User: The target is arsenate reductase from Alcaligenaceae.

Target sequence: MQISLYTLPNCEASKLTREAFLRAGIQFSERSAADQSPLEAPVVSTIVDRRIVAWRGHRADMIELLHALVSEGPVPAHGLSDLEEARHAVLTRHQALVQVEEHGAWPQSFLDECGDHALYRGSVVLDWLGY

Starting nanobody, numbered sequentially along the chain: EVQLQASGGGLVQPGGSLRLSCAASGITLSNYDISWYRQAPGKQREVVATILVSRFPPYQDSVEGRFTISRDMAKNTVYLQMNSLKPEDTAVYFCNATSYADADENYWGQGTQVTVSS

Predicted structure:
């Protein structure tokens, strides 16, 4: 699983994110943010389900979900078909919005109520949908 | 009507460069995540580079440092500058625009062939 961490020197948030990755044993390629988006450092990017998924800033909540992805492997294609398995799965933002739309709900309402994040725990999506 | 037109492919020797263009009409690119994908014969379509609504452009590891995605808002166009090309970069390249707020709203351009061979 490709994971990139873009950092700046003398950036506390970059340091905190790097330390959290190392503590969790998350394998990553570290790159400089100076040439691209220095005001957004740190930036984490990964490829999940053939899409680039990214967030900015130190996000302990996103790092926890990323660690679960790395540890548990790819999300099954029908992860929502087994409710208990689906509740523990990690979904990308795109996957979560697809589920919301397939249930006839409004993606913007989900984002407003659950937050606009790169990753979601399956239980967050299922609880919002009323499962 | 939304249209994405990808262009700039061609035949080039290893180590050469190409610049792909994706011109959009019917949408304003700043409201979309714009990605380049490639598909080699017998392989699945894979993401190469994305320029997110936040303007951060993450890349696939295999092209990091060689490819640069950028956009020109005045021309409503996204570019993929491809340097130090390798035979494994040979593929049909597609651009994609995905709505930031609506996962079902996405658009594909037609492909442009890139061939890297001596």
């Amino acid at each position: 699983m490709q994971i990139s961490l873009y950092t700046l020197p003398n950036c506390e948030a970059s340091k905190l994110t790097r330390e959290a990755f190392l503590r969790a044993g998350i394998q990553f390629s570290e790159r400089s943010a100076a040439d691209q988006s220095p005001l957004e450092a740190p930036v984490v990017s990964t490829i999940v389900d053939r899409r680039i998924v990214a967030w900015r800033g130190h996000r302990a909540d996103m790092i926890e979900l990323l660690h679960a992805l790395v540890s548990e492997g790819p999300v099954p294609a029908h992860g929502l078909s087994d409710l208990e398995e689906a509740r523990h799965a990690v979904l990308t933002r795109h996957q979560a919005l697809v589920q919301v739309e397939e249930h006839g709900a409004w993606p913007q309402s989900f984002l407003d109520e659950c937050g606009d994040h790169a990753l979601y725990r399956g239980s967050v999506v299922l609880d919002w949908l009323g499962y | 009507e939304v249209q994405l037109q990808a262009s700039g492919g061609g035949l080039v020797q290893p180590g050469g460069s190409l610049r792909l263009s994706c011109a959009a009409s019917g949408i304003t690119l700043s409201n979309y995540d714009i990605s380049w994908y490639r598909q080699a014969p017998g392989k699945q379509r894979e993401v190469v580079a994305t320029i997110l609504v936040s303007r951060f452009p993450p890349y696939q590891d295999s092209v990091e440092g060689r490819f640069t995605i950028s956009r020109d808002m005045a021309k409503n166009t996204v570019y993929l500058q491809m340097n130090s090309l390798k035979p494994e970069d040979t593929a049909v390249y597609f651009c994609n625009a995905t709505s930031y707020a609506d996962a079902d709203e996405n658009y594909w351009g037609q492909g442009t062939q890139v061939t890297v061979s001596s």

Model: Every structure and binding outcome here is predicted from a modeled interface, not measured.

User: What do L52S and Y100E do together in the binder?

Model: They are expected to reduce affinity, so the starting design remains the running best. In CDR2, L52 only grazes target A54, while Y100 in CDR3 packs against and hydrogen-bonds to target R93 and D116. The variant has no reliable pose. A glutamate near acidic D116 may be unfavorable, but either mutation could be responsible.

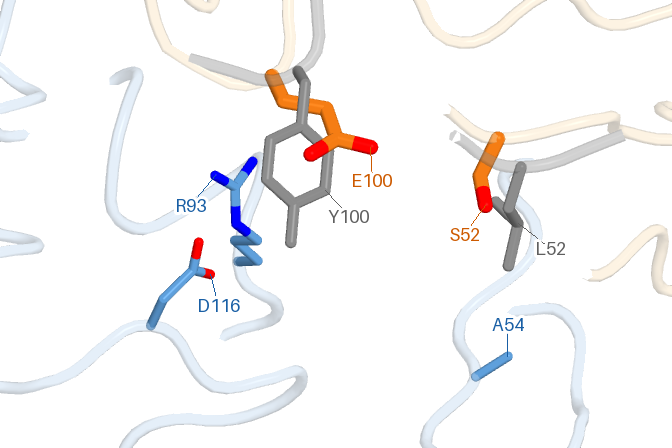
L52S and Y100E with target A54, R93 and D116, showing old side chains in gray, new ones in orange and target residues in blue. Here and below, any dashes link polar atoms that lie close in one sampled model; the text follows the consensus of the predictions, so the two can differ.

User: What about L52F?

Model: The predicted effect is positive, making this the running best. Where leucine hardly reaches target A54, phenylalanine packs against both I52 and A54, suggesting that the ring better covers this hydrophobic strand surface. Binder Q44 also gains a hydrogen bond to target R50, and binder E64 meets target Y6.

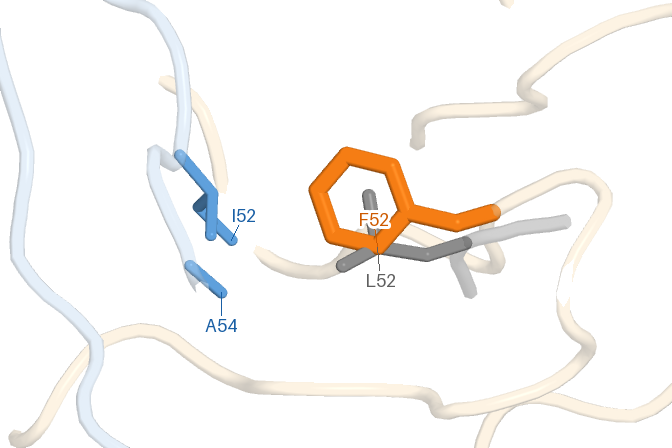
L52F with target I52 and A54.

User: And Y100A?

Model: Predicted affinity is about the same, and Y100 stays. Alanine gives up the packing against target R93 and D116 but keeps the backbone hydrogen bond to R93, so the ring appears dispensable here.

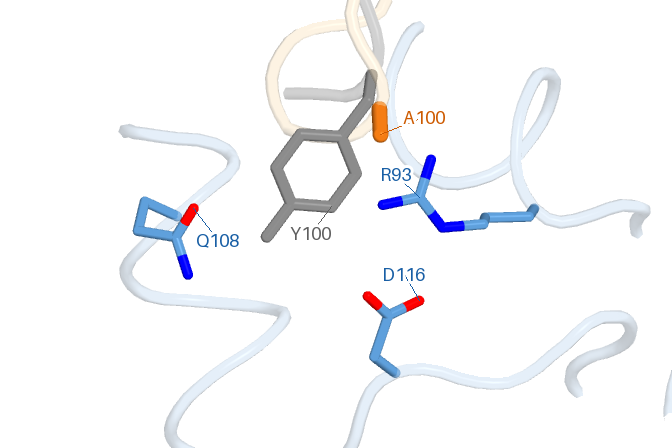
Y100A with target R93, Q108 and D116.

User: How does T98I fare in CDR3?

Model: It is expected to reduce affinity sharply and is dropped. Threonine hydrogen-bonds to target R51, whereas isoleucine has no hydroxyl and takes more room. The added bulk may be the difficulty, though the variant cannot be placed confidently enough to tell.

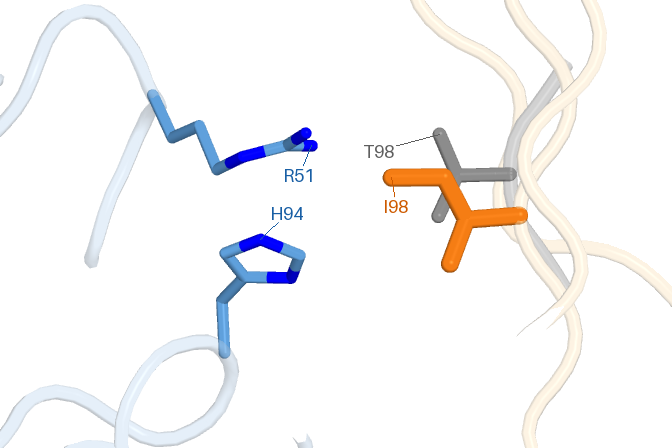
T98I with target R51 and H94.

User: What happens with Y100N?

Model: The predicted effect is negative, so tyrosine remains. Asparagine keeps the backbone hydrogen bond to target R93 and adds one from its side chain, but loses the packing against R93 and D116. Alanine loses that packing harmlessly, so these contacts do not explain the decline.

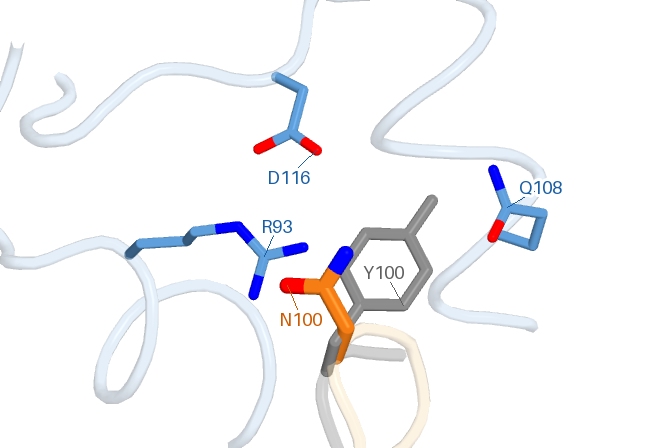
Y100N with target R93, Q108 and D116.

User: What does Y59R do in CDR2?

Model: A large reduction in affinity is predicted, and the running best stands. Tyrosine only brushes target Y6 and I52, and the variant has no dependable pose, so the contacts say little. Perhaps the ring supports the binder's own loop in a way that flexible arginine cannot.

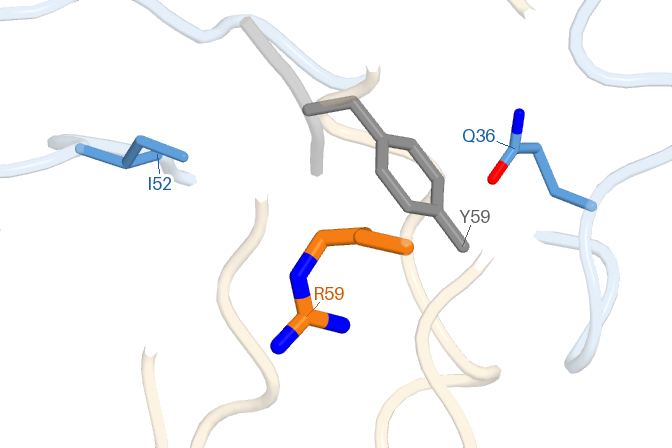
Y59R laid onto the earlier design's pose, with target Q36 and I52.

User: And A103Y in CDR3?

Model: Its predicted effect is strongly negative, so A103 is kept. Alanine rests against target helix residues L97 and V98, with its backbone hydrogen-bonded to target E101. No trustworthy pose emerges for tyrosine, which is plausibly too large for a position so close to the helix.

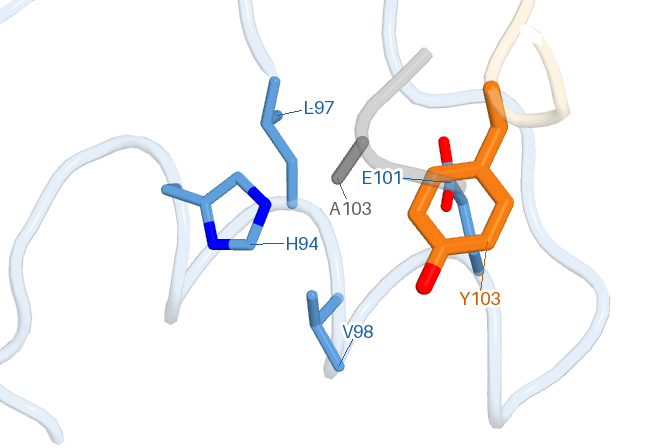
A103Y laid onto the earlier design's pose, with target H94, L97, V98 and E101.

User: What about T98V with D102G?

Model: This pair is expected to enhance affinity greatly and joins L52F in the running best. Valine, similar in size to threonine, loses the hydrogen bond to target R51 and only skims R51 and H94. Glycine removes a negative charge close to target E101, which may relieve repulsion. Elsewhere, binder D33 gains a salt bridge to target R93 and binder F56 packs against target A54 and W55, while binder T50 and F52 lose their strand packing. Neither mutation can be credited alone.

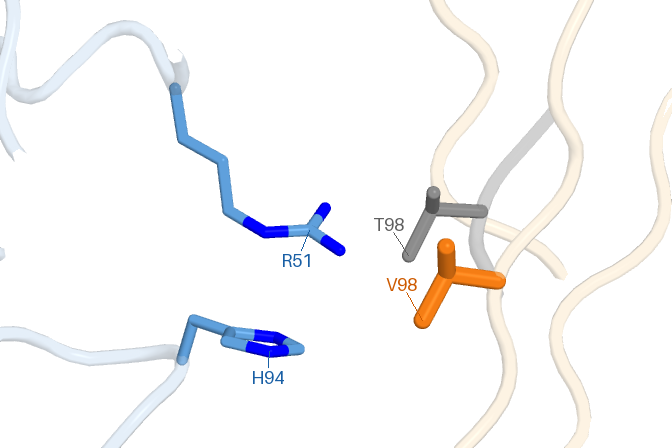
T98V with target R51 and H94.

User: What does G102A do from there?

Model: The predicted effect is neutral, and glycine stays. Either residue makes only glancing contact with target E101. The pose shifts, restoring the packing of binder T50 and F52 while undoing the new contacts of binder D33 and F56, a trade that may roughly balance.

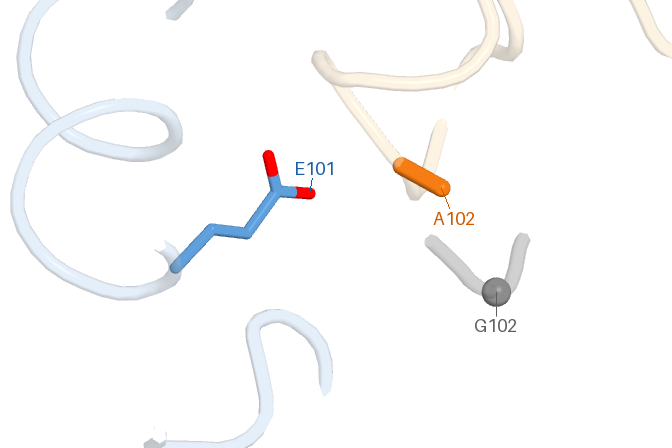
G102A with target E101, the old binder laid onto the new pose.

User: How about T50S with N106F?

Model: Affinity is expected to fall steeply, so neither is kept. Serine at CDR2 position 50 lies at the edge of target I52, as threonine does. In CDR3, N106 scarcely meets target R51, whereas phenylalanine packs against target H94. That added contact leaves the loss unexplained.

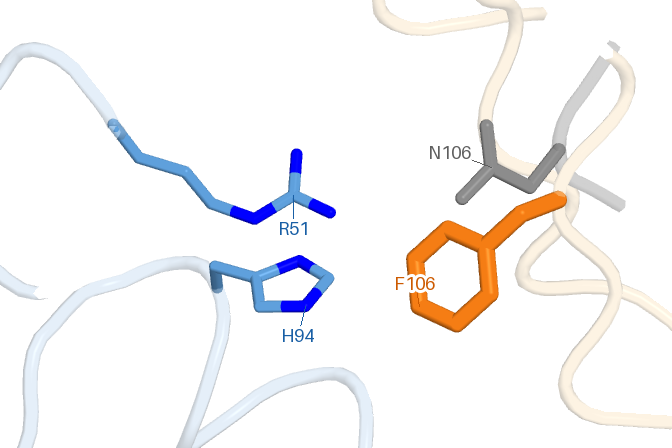
N106F with target R51 and H94.

User: And P57K in CDR2?

Model: It is expected to enhance affinity and becomes part of the running best. Proline's packing against target P38 gives way to a backbone hydrogen bond to target Q36, so the benefit may come from freeing the backbone rather than adding charge. In the shifted pose, binder T50 and F52 regain their strand packing. The binder loses its D33 salt bridge, along with contacts from V47 to target R51 and from F56 to target W55.

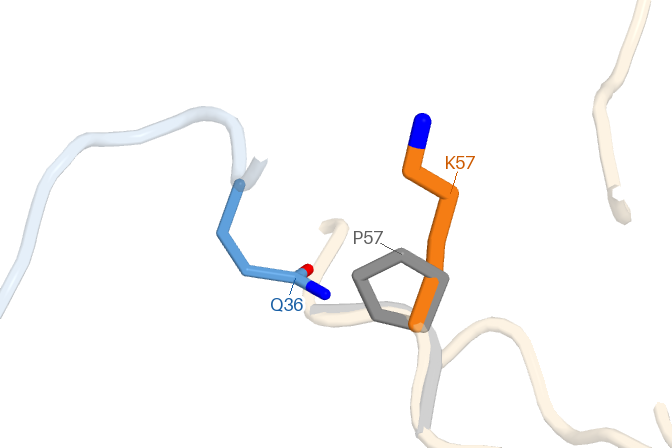
P57K with target Q36, the old binder laid onto the new pose.

User: What follows from P58L with N106I?

Model: The predicted effect is strongly negative, and both are discarded. Leucine keeps proline's contacts with target S45 and I52 and adds Y6, while isoleucine only grazes target R51 and H94. However, binder V47, F52 and F56 lose packing against target R50, I52 and A54, respectively. Leucine may displace its neighbors, though this pair cannot separate the causes.

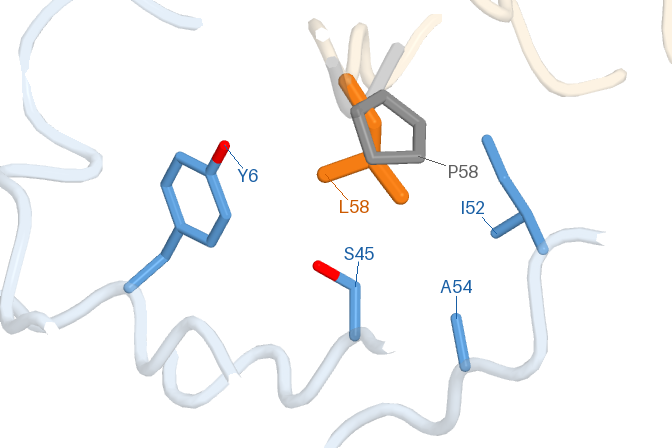
P58L with target Y6, S45, I52 and A54.

User: What about Y59L with Y100F?

Model: Together they are expected to reduce affinity greatly, so both tyrosines stay. The pose moves, and the backbone hydrogen bond at binder position 59 switches from target Q2 to S45. F100 packs against target H94, L97, V98 and P107, abandoning tyrosine's hydrogen bonds to R93 and D116. Binder D33 regains its salt bridge, but binder F52 loses its packing. The new contacts apparently fail to compensate, and either mutation could be the cause.

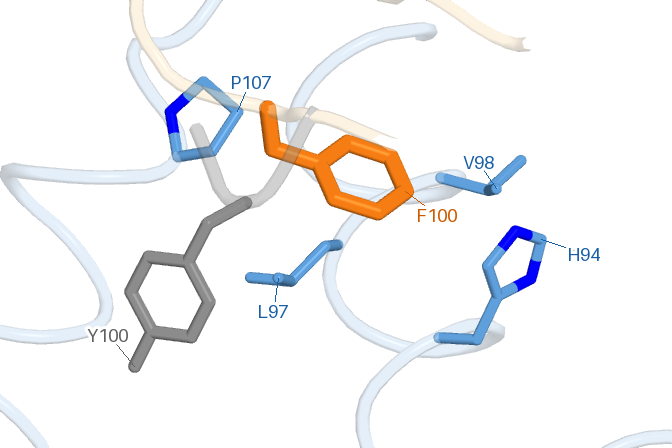
Y100F with target H94, L97, V98 and P107, the old binder laid onto the new pose.

User: And F52E with R55N, both in CDR2?

Model: A large loss of affinity is predicted, leaving the running best unchanged. Glutamate gives up the ring's packing against target I52 and A54, only brushing A54 and R56. Asparagine trades arginine's contact with target P38 for packing against target S37 and a hydrogen bond to its backbone. A charge probably suits the hydrophobic strand patch poorly, although F52E is not isolated here.

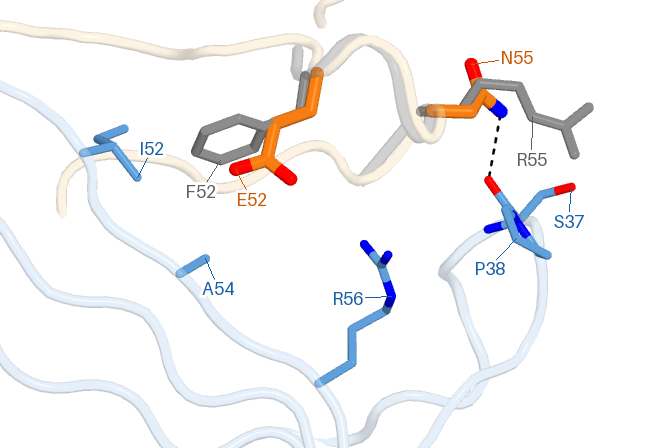
F52E and R55N with target S37, P38, I52, A54 and R56.

User: What does D104S do in CDR3?

Model: Little change in affinity is expected, and D104 remains. Serine preserves the backbone hydrogen bond to target E101 while removing both the nearby like charge and the packing against it. Those effects may cancel.

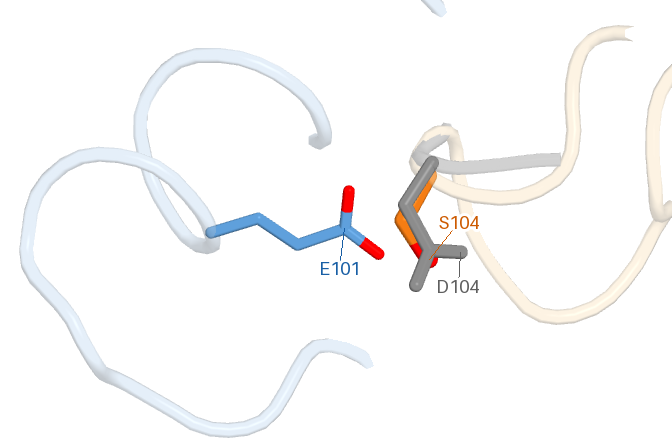
D104S with target E101.

User: How does P58I fare?

Model: Its predicted effect is strongly negative, so proline stays. Like leucine, isoleucine reaches target Y6 as well as S45 and I52. Binder F56 gains target E40, but binder T50 loses target I52, and binder F52 and F56 both lose target A54. Compact, rigid proline may be what seats this loop against the strands.

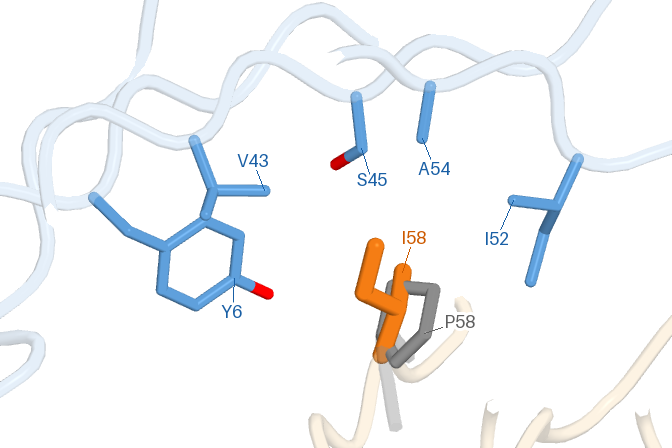
P58I with target Y6, V43, S45, I52 and A54.

User: Which design is best overall, and what does this target want from a binder?

Model: The best carries L52F, P57K, T98V and D102G. Its interface is confidently modeled, and its predicted affinity is far above that of the start.

Final sequence: EVQLQASGGGLVQPGGSLRLSCAASGITLSNYDISWYRQAPGKQREVVATIFVSRFKPYQDSVEGRFTISRDMAKNTVYLQMNSLKPEDTAVYFCNAVSYAGADENYWGQGTQVTVSS

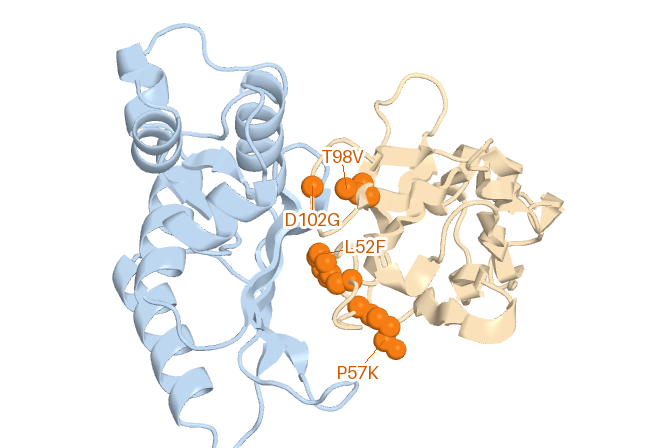
The whole final complex, with the target pale blue, the binder pale orange and side chains that differ from the start as orange spheres.

The predictions favor hydrophobic CDR2 packing across the target's strands: aromatic F52 against target I52 and A54, F56 against a patch including target Y6 and V43, and compact P58 against target S45 and I52. Lysine is preferred to proline at binder position 57, where the backbone bonds to target Q36. The binder's framework, untested by mutation, supplies Y37 and V47 around target R50 and acidic D61 and E64 opposite target R31.

Against the target's helices, the predictions favor a small binder residue at 103 and the pairing of V98 with uncharged G102. Binder positions 100 and 104 make backbone hydrogen bonds to target R93 and E101 and tolerate alanine and serine, respectively, although asparagine at 100 is disfavored.

In the binder, the predictions argue against isoleucine at 58 or 98, arginine at 59 and tyrosine at 103. Less certainly, since the evidence comes from paired mutations, they also disfavor leucine at 58, polar or charged residues at 52 and large hydrophobic residues at 106.